Nanobody mutations against a Rhodococcus DUF3263 protein

The target was a DUF3263 domain-containing protein from Rhodococcus, possibly one domain of a larger chain. The binder was a 117-residue nanobody, numbered sequentially along its chain. Nothing was measured: all structures were predicted, and every statement about binding rests on them.

Target sequence: MIDITTAIVHFAQKWRHWGGGSDADIFVEFGLTPVQYFRRLEQILVNKHCLHSLGITPTVSAQLQLICQARLACHSTENALAHDDTRLSTR

Starting nanobody: EVQLVESGGGLVQPGGSLRLSCVGSGRVIRDNDIGWYRQAPGQEPEFLARIIVGGLTAYADSVKGRFTISRDLAKSTVYLQMDYLKPEDTAVYYCNALFEETLSDAWGQGTQVTVSS

A model of the two together, with the target as the first chain:
């Protein structure tokens, strides 16, 4: 079975000092919108067994979680790029 | 439950064409964004193309101009037309459906494409 979890985390680590990666780079790499990508990354980051098996430190995980929160908040405030696209619910 | 089944892979010569099919159970093809990915041995999965529910399509730069994604709702099928195939297109090709409400995406079993003389 194909699994993109490792790729999602590797990309997140690569770009963690640059806001988690641009919308365009996320799409080219994964075929996901930023909301789709960061929701999946957030789900991975709350799974302690996934983090351990991927070697992600608590410090890096916390940084990535803050990035997810910021990127998801930006899109839920205003969806200027995808007015008629599928909407993610606010929390 | 949700099933996606890829078919149409095989051996083809460089410069040749193949059309892959992804048949989805129920309304999976109608109701969800459907994409194609591929994975070669020792490589991370590579996104290729996606068709969203509204019909808009998007492509990875590596295949733009050579691959075309399309949908036939009557047959519950998404296609990937692959033209001008190269040896580096050799991989297992997977279709995928994104389920945003549950984040429980579905994947097919994959179909092997081998481009070789």
């Amino acid at each position: 079975m194909i699994d993109i979890t490792t790729a999602i985390v590797h990309f997140a680590q690569k770009w963690r000092h640059w806001g988690g990666g641009s919308d365009a780079d996320i799409f080219v790499e994964f075929g996901l919108t930023p909301v789709q990508y960061f929701r999946r990354l957030e789900q991975i980051l709350v799974n302690k067994h996934c983090l351990h098996s991927l070697g992600i430190t608590p410090t890096v995980s916390a940084q990535l979680q803050l990035i997810c929160q910021a990127r998801l908040a930006c899109h839920s405030t205003e969806n200027a790029l995808a007015h008629d696209d599928t909407r993610l619910s606010t929390r | 439950e949700v099933q996606l089944v890829e078919s149409g892979g095989g051996l083809v010569q460089p410069g040749g064409s193949l059309r892959l099919s992804c048949v989805g159970s129920g309304r999976v093809i109608r109701d969800n964004d459907i994409g194609w990915y591929r994975q070669a041995p020792g490589q991370e999965p590579e996104f290729l193309a996606r068709i969203i529910v509204g019909g808009l399509t998007a492509y990875a730069d590596s295949v733009k101009g050579r691959f075309t994604i399309s949908r036939d709702l009557a047959k519950s099928t998404v296609y990937l037309q692959m033209d001008y195939l190269k040896p580096e297109d050799t991989a297992v090709y997977y279709c995928n459906a994104l389920f945003e409400e549950t984040l429980s995406d579905a994947w097919g079993q994959g179909t092997q494409v081998t481009v070789s003389s």

The target's site combined a largely hydrophobic surface (Ile2, Ile4, Phe27, Phe30, Gly31 and Leu32) with a polar helical face (Gln36, Arg39, Arg40 and Gln43). The nanobody's framework covered much of the former, while its CDR3 loop met Leu32 and the polar face.

The first candidate carried L98Y + F99L in CDR3, and the predicted effect was strongly negative. Binder Leu98 had packed against target Leu32, while Phe99 only grazed target Arg40. The candidate could not be placed reliably on the target. A bulky, more polar tyrosine may have fitted poorly beside Leu32, though the two mutations could not be separated.

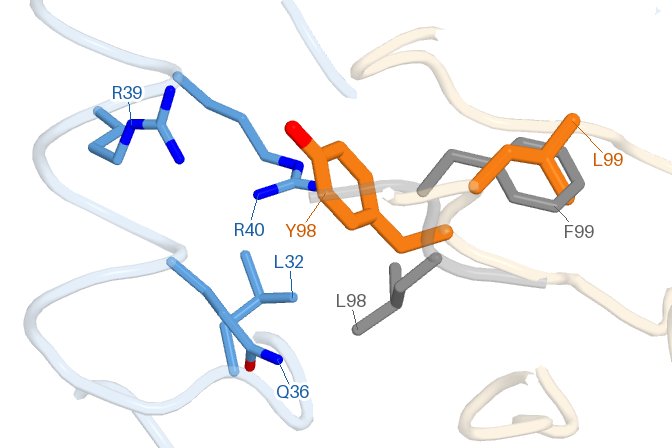
L98Y + F99L overlaid on the earlier pose near target Leu32 and Arg40, with old side chains gray, new ones orange and target residues blue. Each close-up shows one of several predicted models, with close polar atoms joined by dashes; the text counts only contacts that most of the models share.

R50Q + F99D made the nanobody much less likely to bind, by the model. In CDR2, Arg50 had hydrogen-bonded to the backbone of target Gly31, which the shorter glutamine might not reach. Phe99 had little contact to lose, but with no dependable pose the cause stayed uncertain.

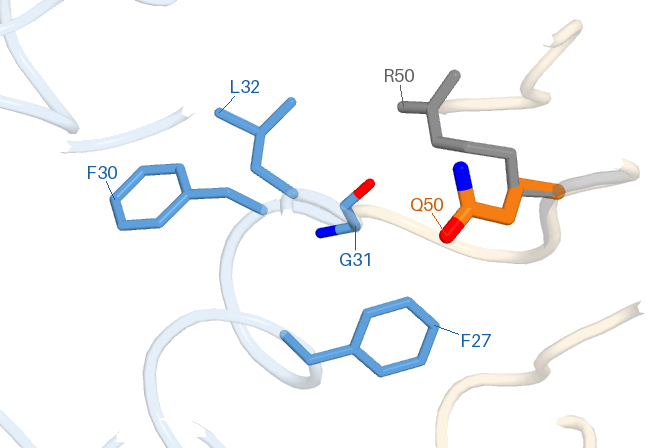
R50Q overlaid on the earlier pose beside target Phe30, Gly31 and Leu32.

With L98F + E100H, the predicted effect was sharply negative, and no convincing complex formed. Binder Glu100 had formed a salt bridge with target Arg40, packed against and hydrogen-bonded to Gln36, and bonded through its backbone to Arg39. Histidine lacks the negative charge that suits this arginine-bearing face, and phenylalanine may also have crowded target Leu32.

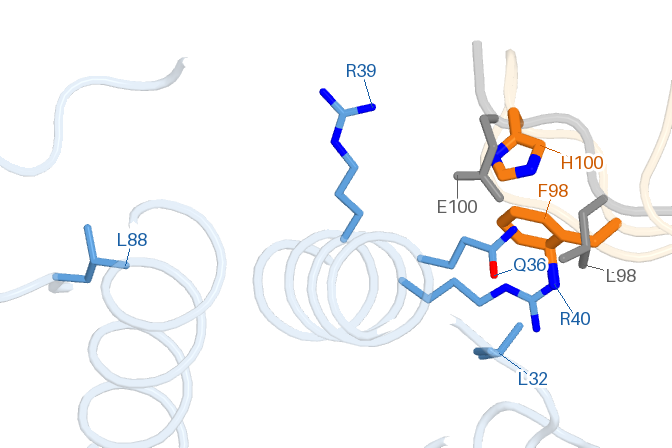
L98F + E100H near target Leu32, Gln36, Arg39 and Arg40.

L98I + E100A was far less likely to bind, by the model, and its placement was uncertain. Alanine could supply neither the salt bridge to target Arg40 nor a side-chain hydrogen bond to Gln36. Isoleucine kept binder position 98 hydrophobic but changed the shape offered to target Leu32.

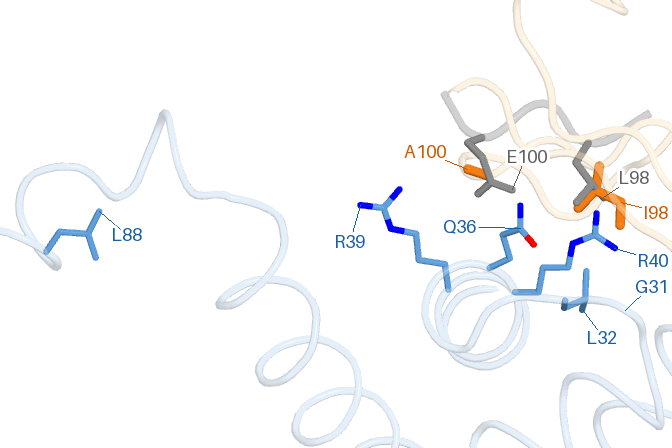
L98I + E100A near target Leu32, Gln36 and Arg40.

For E100V + D105Y, the predicted effect was large and negative. Binder Glu100 and Asp105 had both formed salt bridges with target Arg40, and neither valine nor tyrosine is charged. Leaving that arginine without its acidic partners plausibly explained why the pose became unreliable.

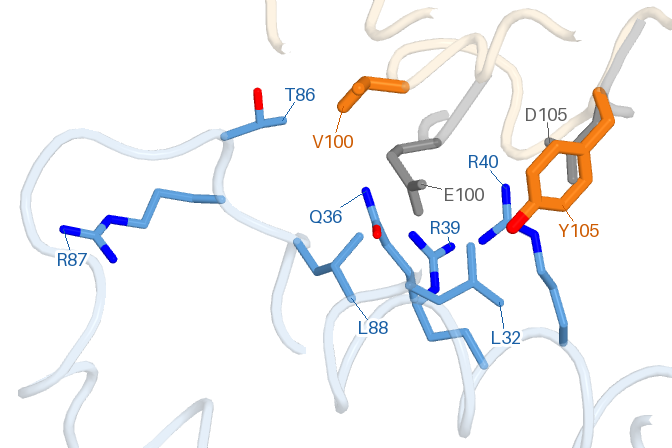
E100V + D105Y overlaid on the earlier pose near target Gln36, Arg39 and Arg40.

D33R + E101K came out much less likely to bind, by the model. Asp33 in CDR1 had only brushed target Gln36, and Glu101 in CDR3 had no lasting contact, so direct contacts did not explain the loss of a credible pose. Turning acids into bases near target Arg39 and Arg40 may have caused repulsion.

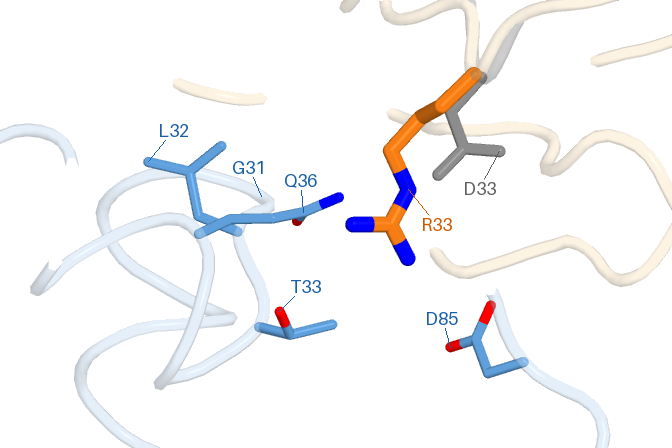
D33R overlaid on the earlier pose near target Leu32, Thr33 and Gln36.

The predicted effect of L98D + D105Y was heavily negative, with no trustworthy arrangement of the chains. Aspartate put a charge where binder Leu98 had made hydrophobic contact with target Leu32, and tyrosine removed an acid from target Arg40. Moving the negative charge along CDR3 apparently did not compensate.

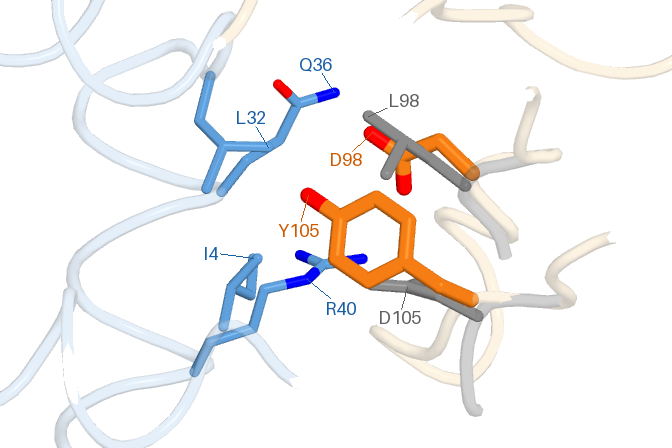
L98D + D105Y overlaid on the earlier pose near target Leu32 and Arg40.

L98M + D105R left the nanobody far less likely to bind, by the model, and without a settled pose. Methionine is a fairly mild substitute for the leucine against target Leu32. Arginine, however, replaced the salt bridge to target Arg40 with a like charge, making it the more obvious suspect, though it was not tested alone.

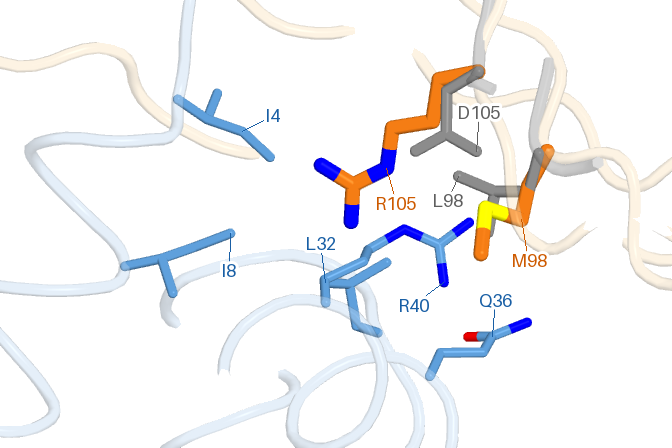
L98M + D105R overlaid on the earlier pose near target Leu32 and Arg40.

For F99S + L103Y, the predicted effect was strongly positive. Binder Tyr103 packed against target Arg39, Arg40 and Gln43, as leucine had, and its broad ring and polar tip plausibly suited those long side chains better. Ser99 made a backbone hydrogen bond to Arg40, which phenylalanine had only grazed. In the framework, Tyr37 gained packing on target Ile2, Pro45 gained packing on Ala7, and Gln39 bonded to the backbone of Asp3. Binder Glu100 lost its packing on Gln36 and its backbone bond to Arg39. Neither mutation could be credited alone, and both were carried forward in the new running best.

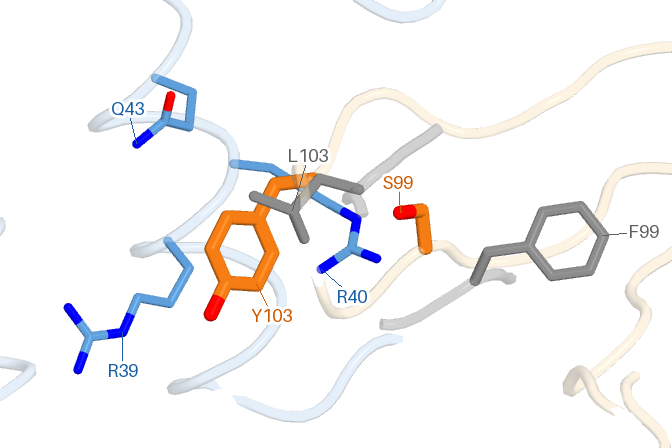
F99S + L103Y beside target Arg39, Arg40 and Gln43.

Against that running best, E100G + Y103N was much less likely to bind, by the model. Glycine removed the side chain that had engaged target Gln36 and Arg40, and may have loosened the loop. Asparagine offered far less surface than tyrosine to target Arg39, Arg40 and Gln43. No reliable pose remained.

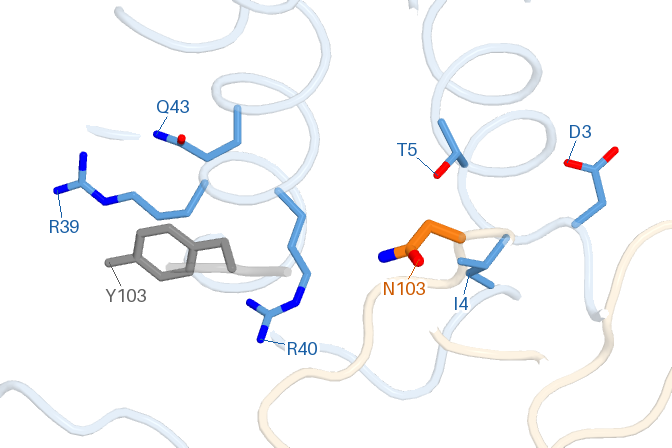
Y103N overlaid on the earlier pose beside target Arg39, Arg40 and Gln43.

E100A + Y103F had a markedly negative predicted effect and gave no dependable complex. Phenylalanine kept the ring that had lain against the target's polar helix and dropped only the hydroxyl. Losing the bonds from binder Glu100 to target Gln36 and Arg40 therefore seemed the likelier cause, though a role for the hydroxyl remained possible.

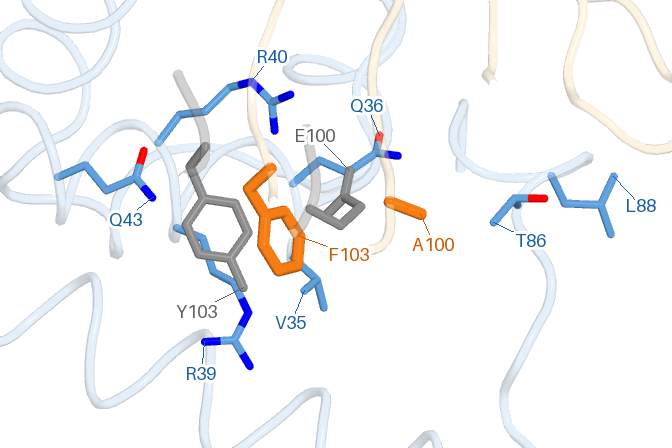
E100A + Y103F near target Gln36, Arg39, Arg40 and Gln43.

L56A + S99D made the nanobody more likely to bind, by the model, and became the running best. CDR2 position 56 had no steady target contact before or after. Binder Asp99 only skimmed target Arg40, losing the backbone hydrogen bond of serine, so the contacts did not explain the gain. Extra negative charge near the arginines may have helped. The tolerance of Asp99 here also pointed to R50Q as the trouble in R50Q + F99D, although the backgrounds differed.

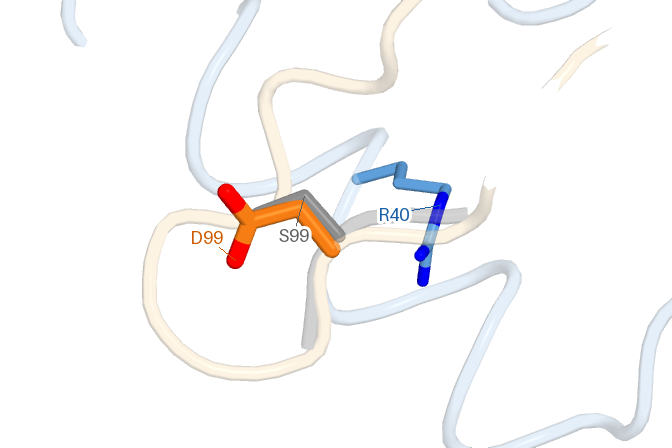
S99D beside target Arg40.

With V53R + E100D, the predicted effect was about neutral, and the running best was kept. Position 53 in CDR2 made no persistent contact as either residue. Binder Asp100 preserved the hydrogen bond to target Gln36 and the salt bridge to Arg40, and added packing on Gln36, suggesting that the acidic group mattered more than its reach.

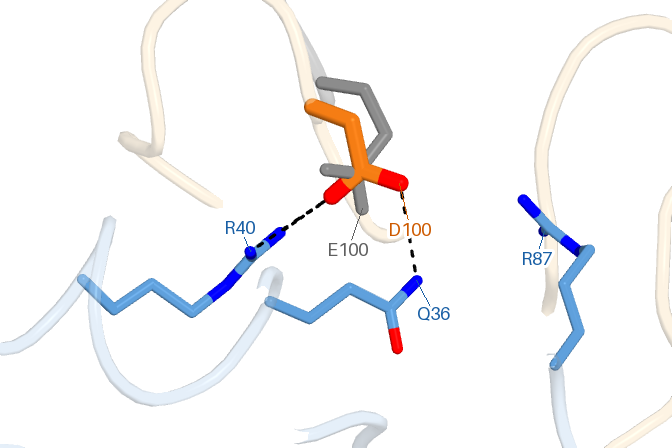
E100D near target Gln36, Arg40 and Arg87.

T57P + L98I was far less likely to bind, by the model, although it still adopted a pose. In CDR2, Thr57 had made a backbone hydrogen bond to target Arg91, whereas proline, which restricts the backbone and lacks an amide hydrogen, held no steady contact. Binder Ile98 packed on target Arg40 instead of Leu32, and Pro45 picked up contact with target Asp3. Either lost interaction could have accounted for the drop.

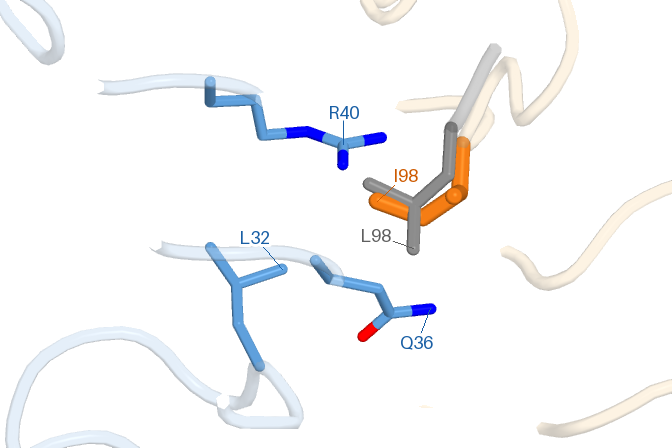
L98I near target Leu32, Gln36 and Arg40.

Y59K + E100D was about as likely to bind as the running best, by the model, and was not adopted. CDR2 position 59 traded a glancing contact with target Phe27 for one with Arg91. Binder Asp100 again bonded to and packed on target Gln36 and paired with Arg40, supporting the view that either acid served.

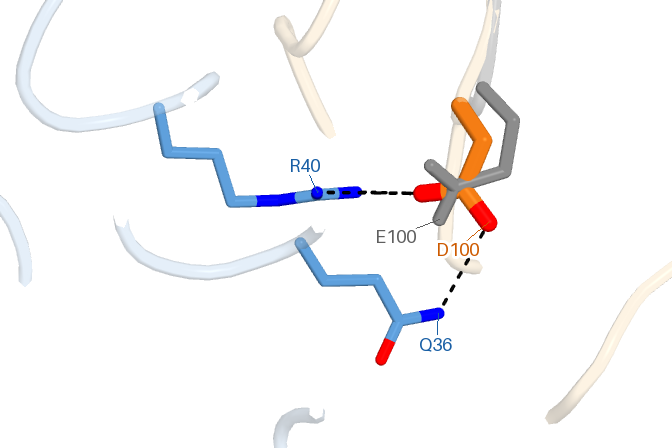
E100D beside target Gln36 and Arg40.

The predicted effect of R50N + E100L was strongly negative, and the nanobody had no clear placement. Asparagine was probably too short to keep the bond from binder Arg50 to the backbone of target Gly31. Leucine is near glutamate in size but could not replace its polar bonds to target Gln36 and Arg40.

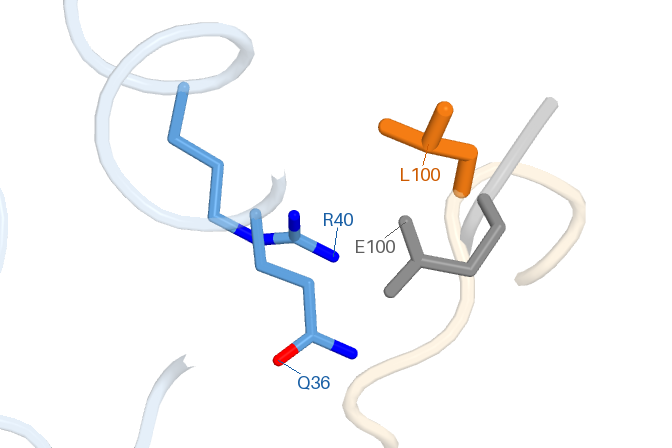
E100L overlaid on the earlier pose beside target Gln36 and Arg40.

Y103R + D105E proved much less likely to bind, by the model, and yielded no reliable pose. Arginine placed a positive charge where tyrosine had rested against target Arg39 and Arg40, so repulsion was a reasonable explanation. Glutamate kept the charge of binder Asp105, but its extra length may also have disturbed the salt bridge to Arg40.

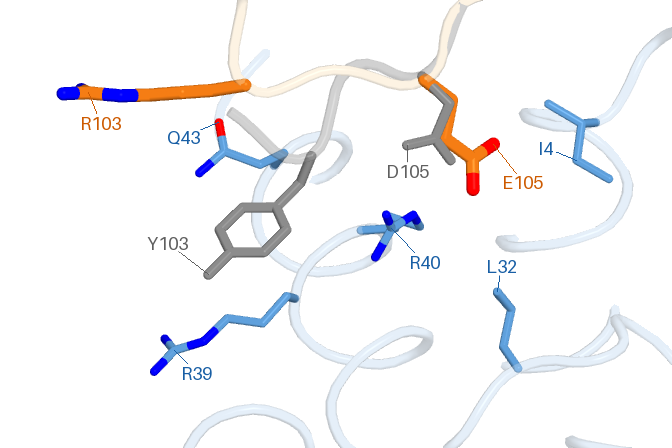
Y103R + D105E overlaid on the earlier pose near target Arg39, Arg40 and Gln43.

L98F + D105S had a large negative predicted effect, leaving the complex poorly defined. Phenylalanine enlarged the side chain against target Leu32, while serine gave up the salt bridge to Arg40. Either could have been responsible, since every candidate altering either binder position had fared badly.

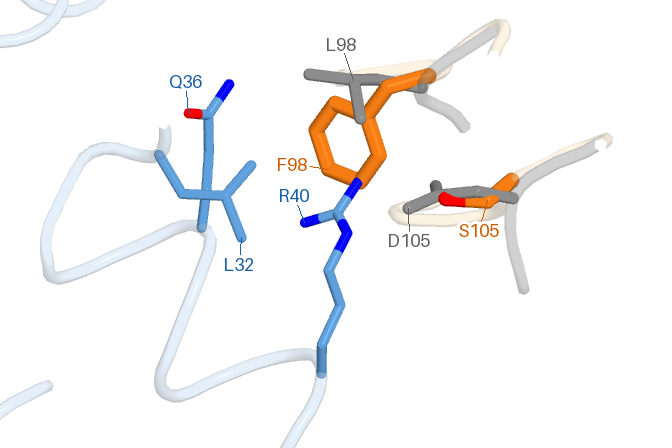
L98F + D105S overlaid on the earlier pose near target Leu32, Gln36 and Arg40.

The best design overall differed from the start by L56A + F99D + L103Y. It was far more likely to bind, by the model, and its interface was predicted with confidence.

Final nanobody: EVQLVESGGGLVQPGGSLRLSCVGSGRVIRDNDIGWYRQAPGQEPEFLARIIVGGATAYADSVKGRFTISRDLAKSTVYLQMDYLKPEDTAVYYCNALDEETYSDAWGQGTQVTVSS

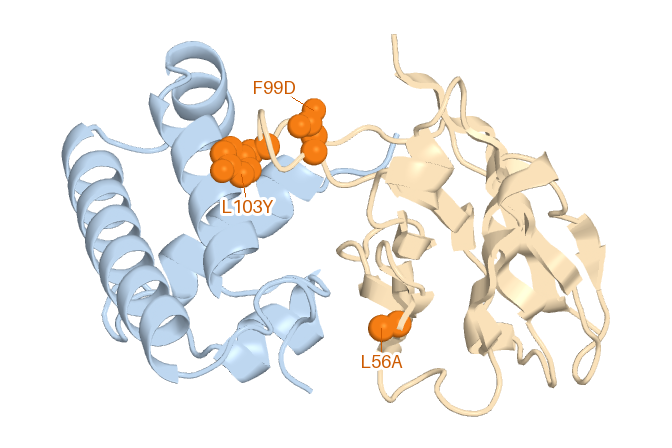
The whole final complex, with the target pale blue, the binder pale orange and side chains that differ from the start as orange spheres.

The predictions favored a binder that surrounded target Arg40 with acids: glutamate or aspartate at position 100, also bonding to target Gln36, and aspartate at 105. They favored tyrosine at binder position 103 against target Arg39, Arg40 and Gln43, leucine at 98 against Leu32, and arginine at 50 reaching the Gly31 backbone. Binder position 99 accepted serine or aspartate, and positions 53, 56 and 59 tolerated the changes tried. Binder Tyr37, Pro45, Phe47, Tyr94 and Trp107 covered the hydrophobic surface around target Ile2, Ile4, Phe27 and Phe30, but were never varied.

The predictions disfavored removing the acids at binder positions 100 and 105, adding positive charge near target Arg39 and Arg40, reshaping binder Leu98, shortening Arg50 and placing proline at 57. Because every mutation was made in a pair, these preferences remained inferences from recurring patterns, best supported for the acid at position 100.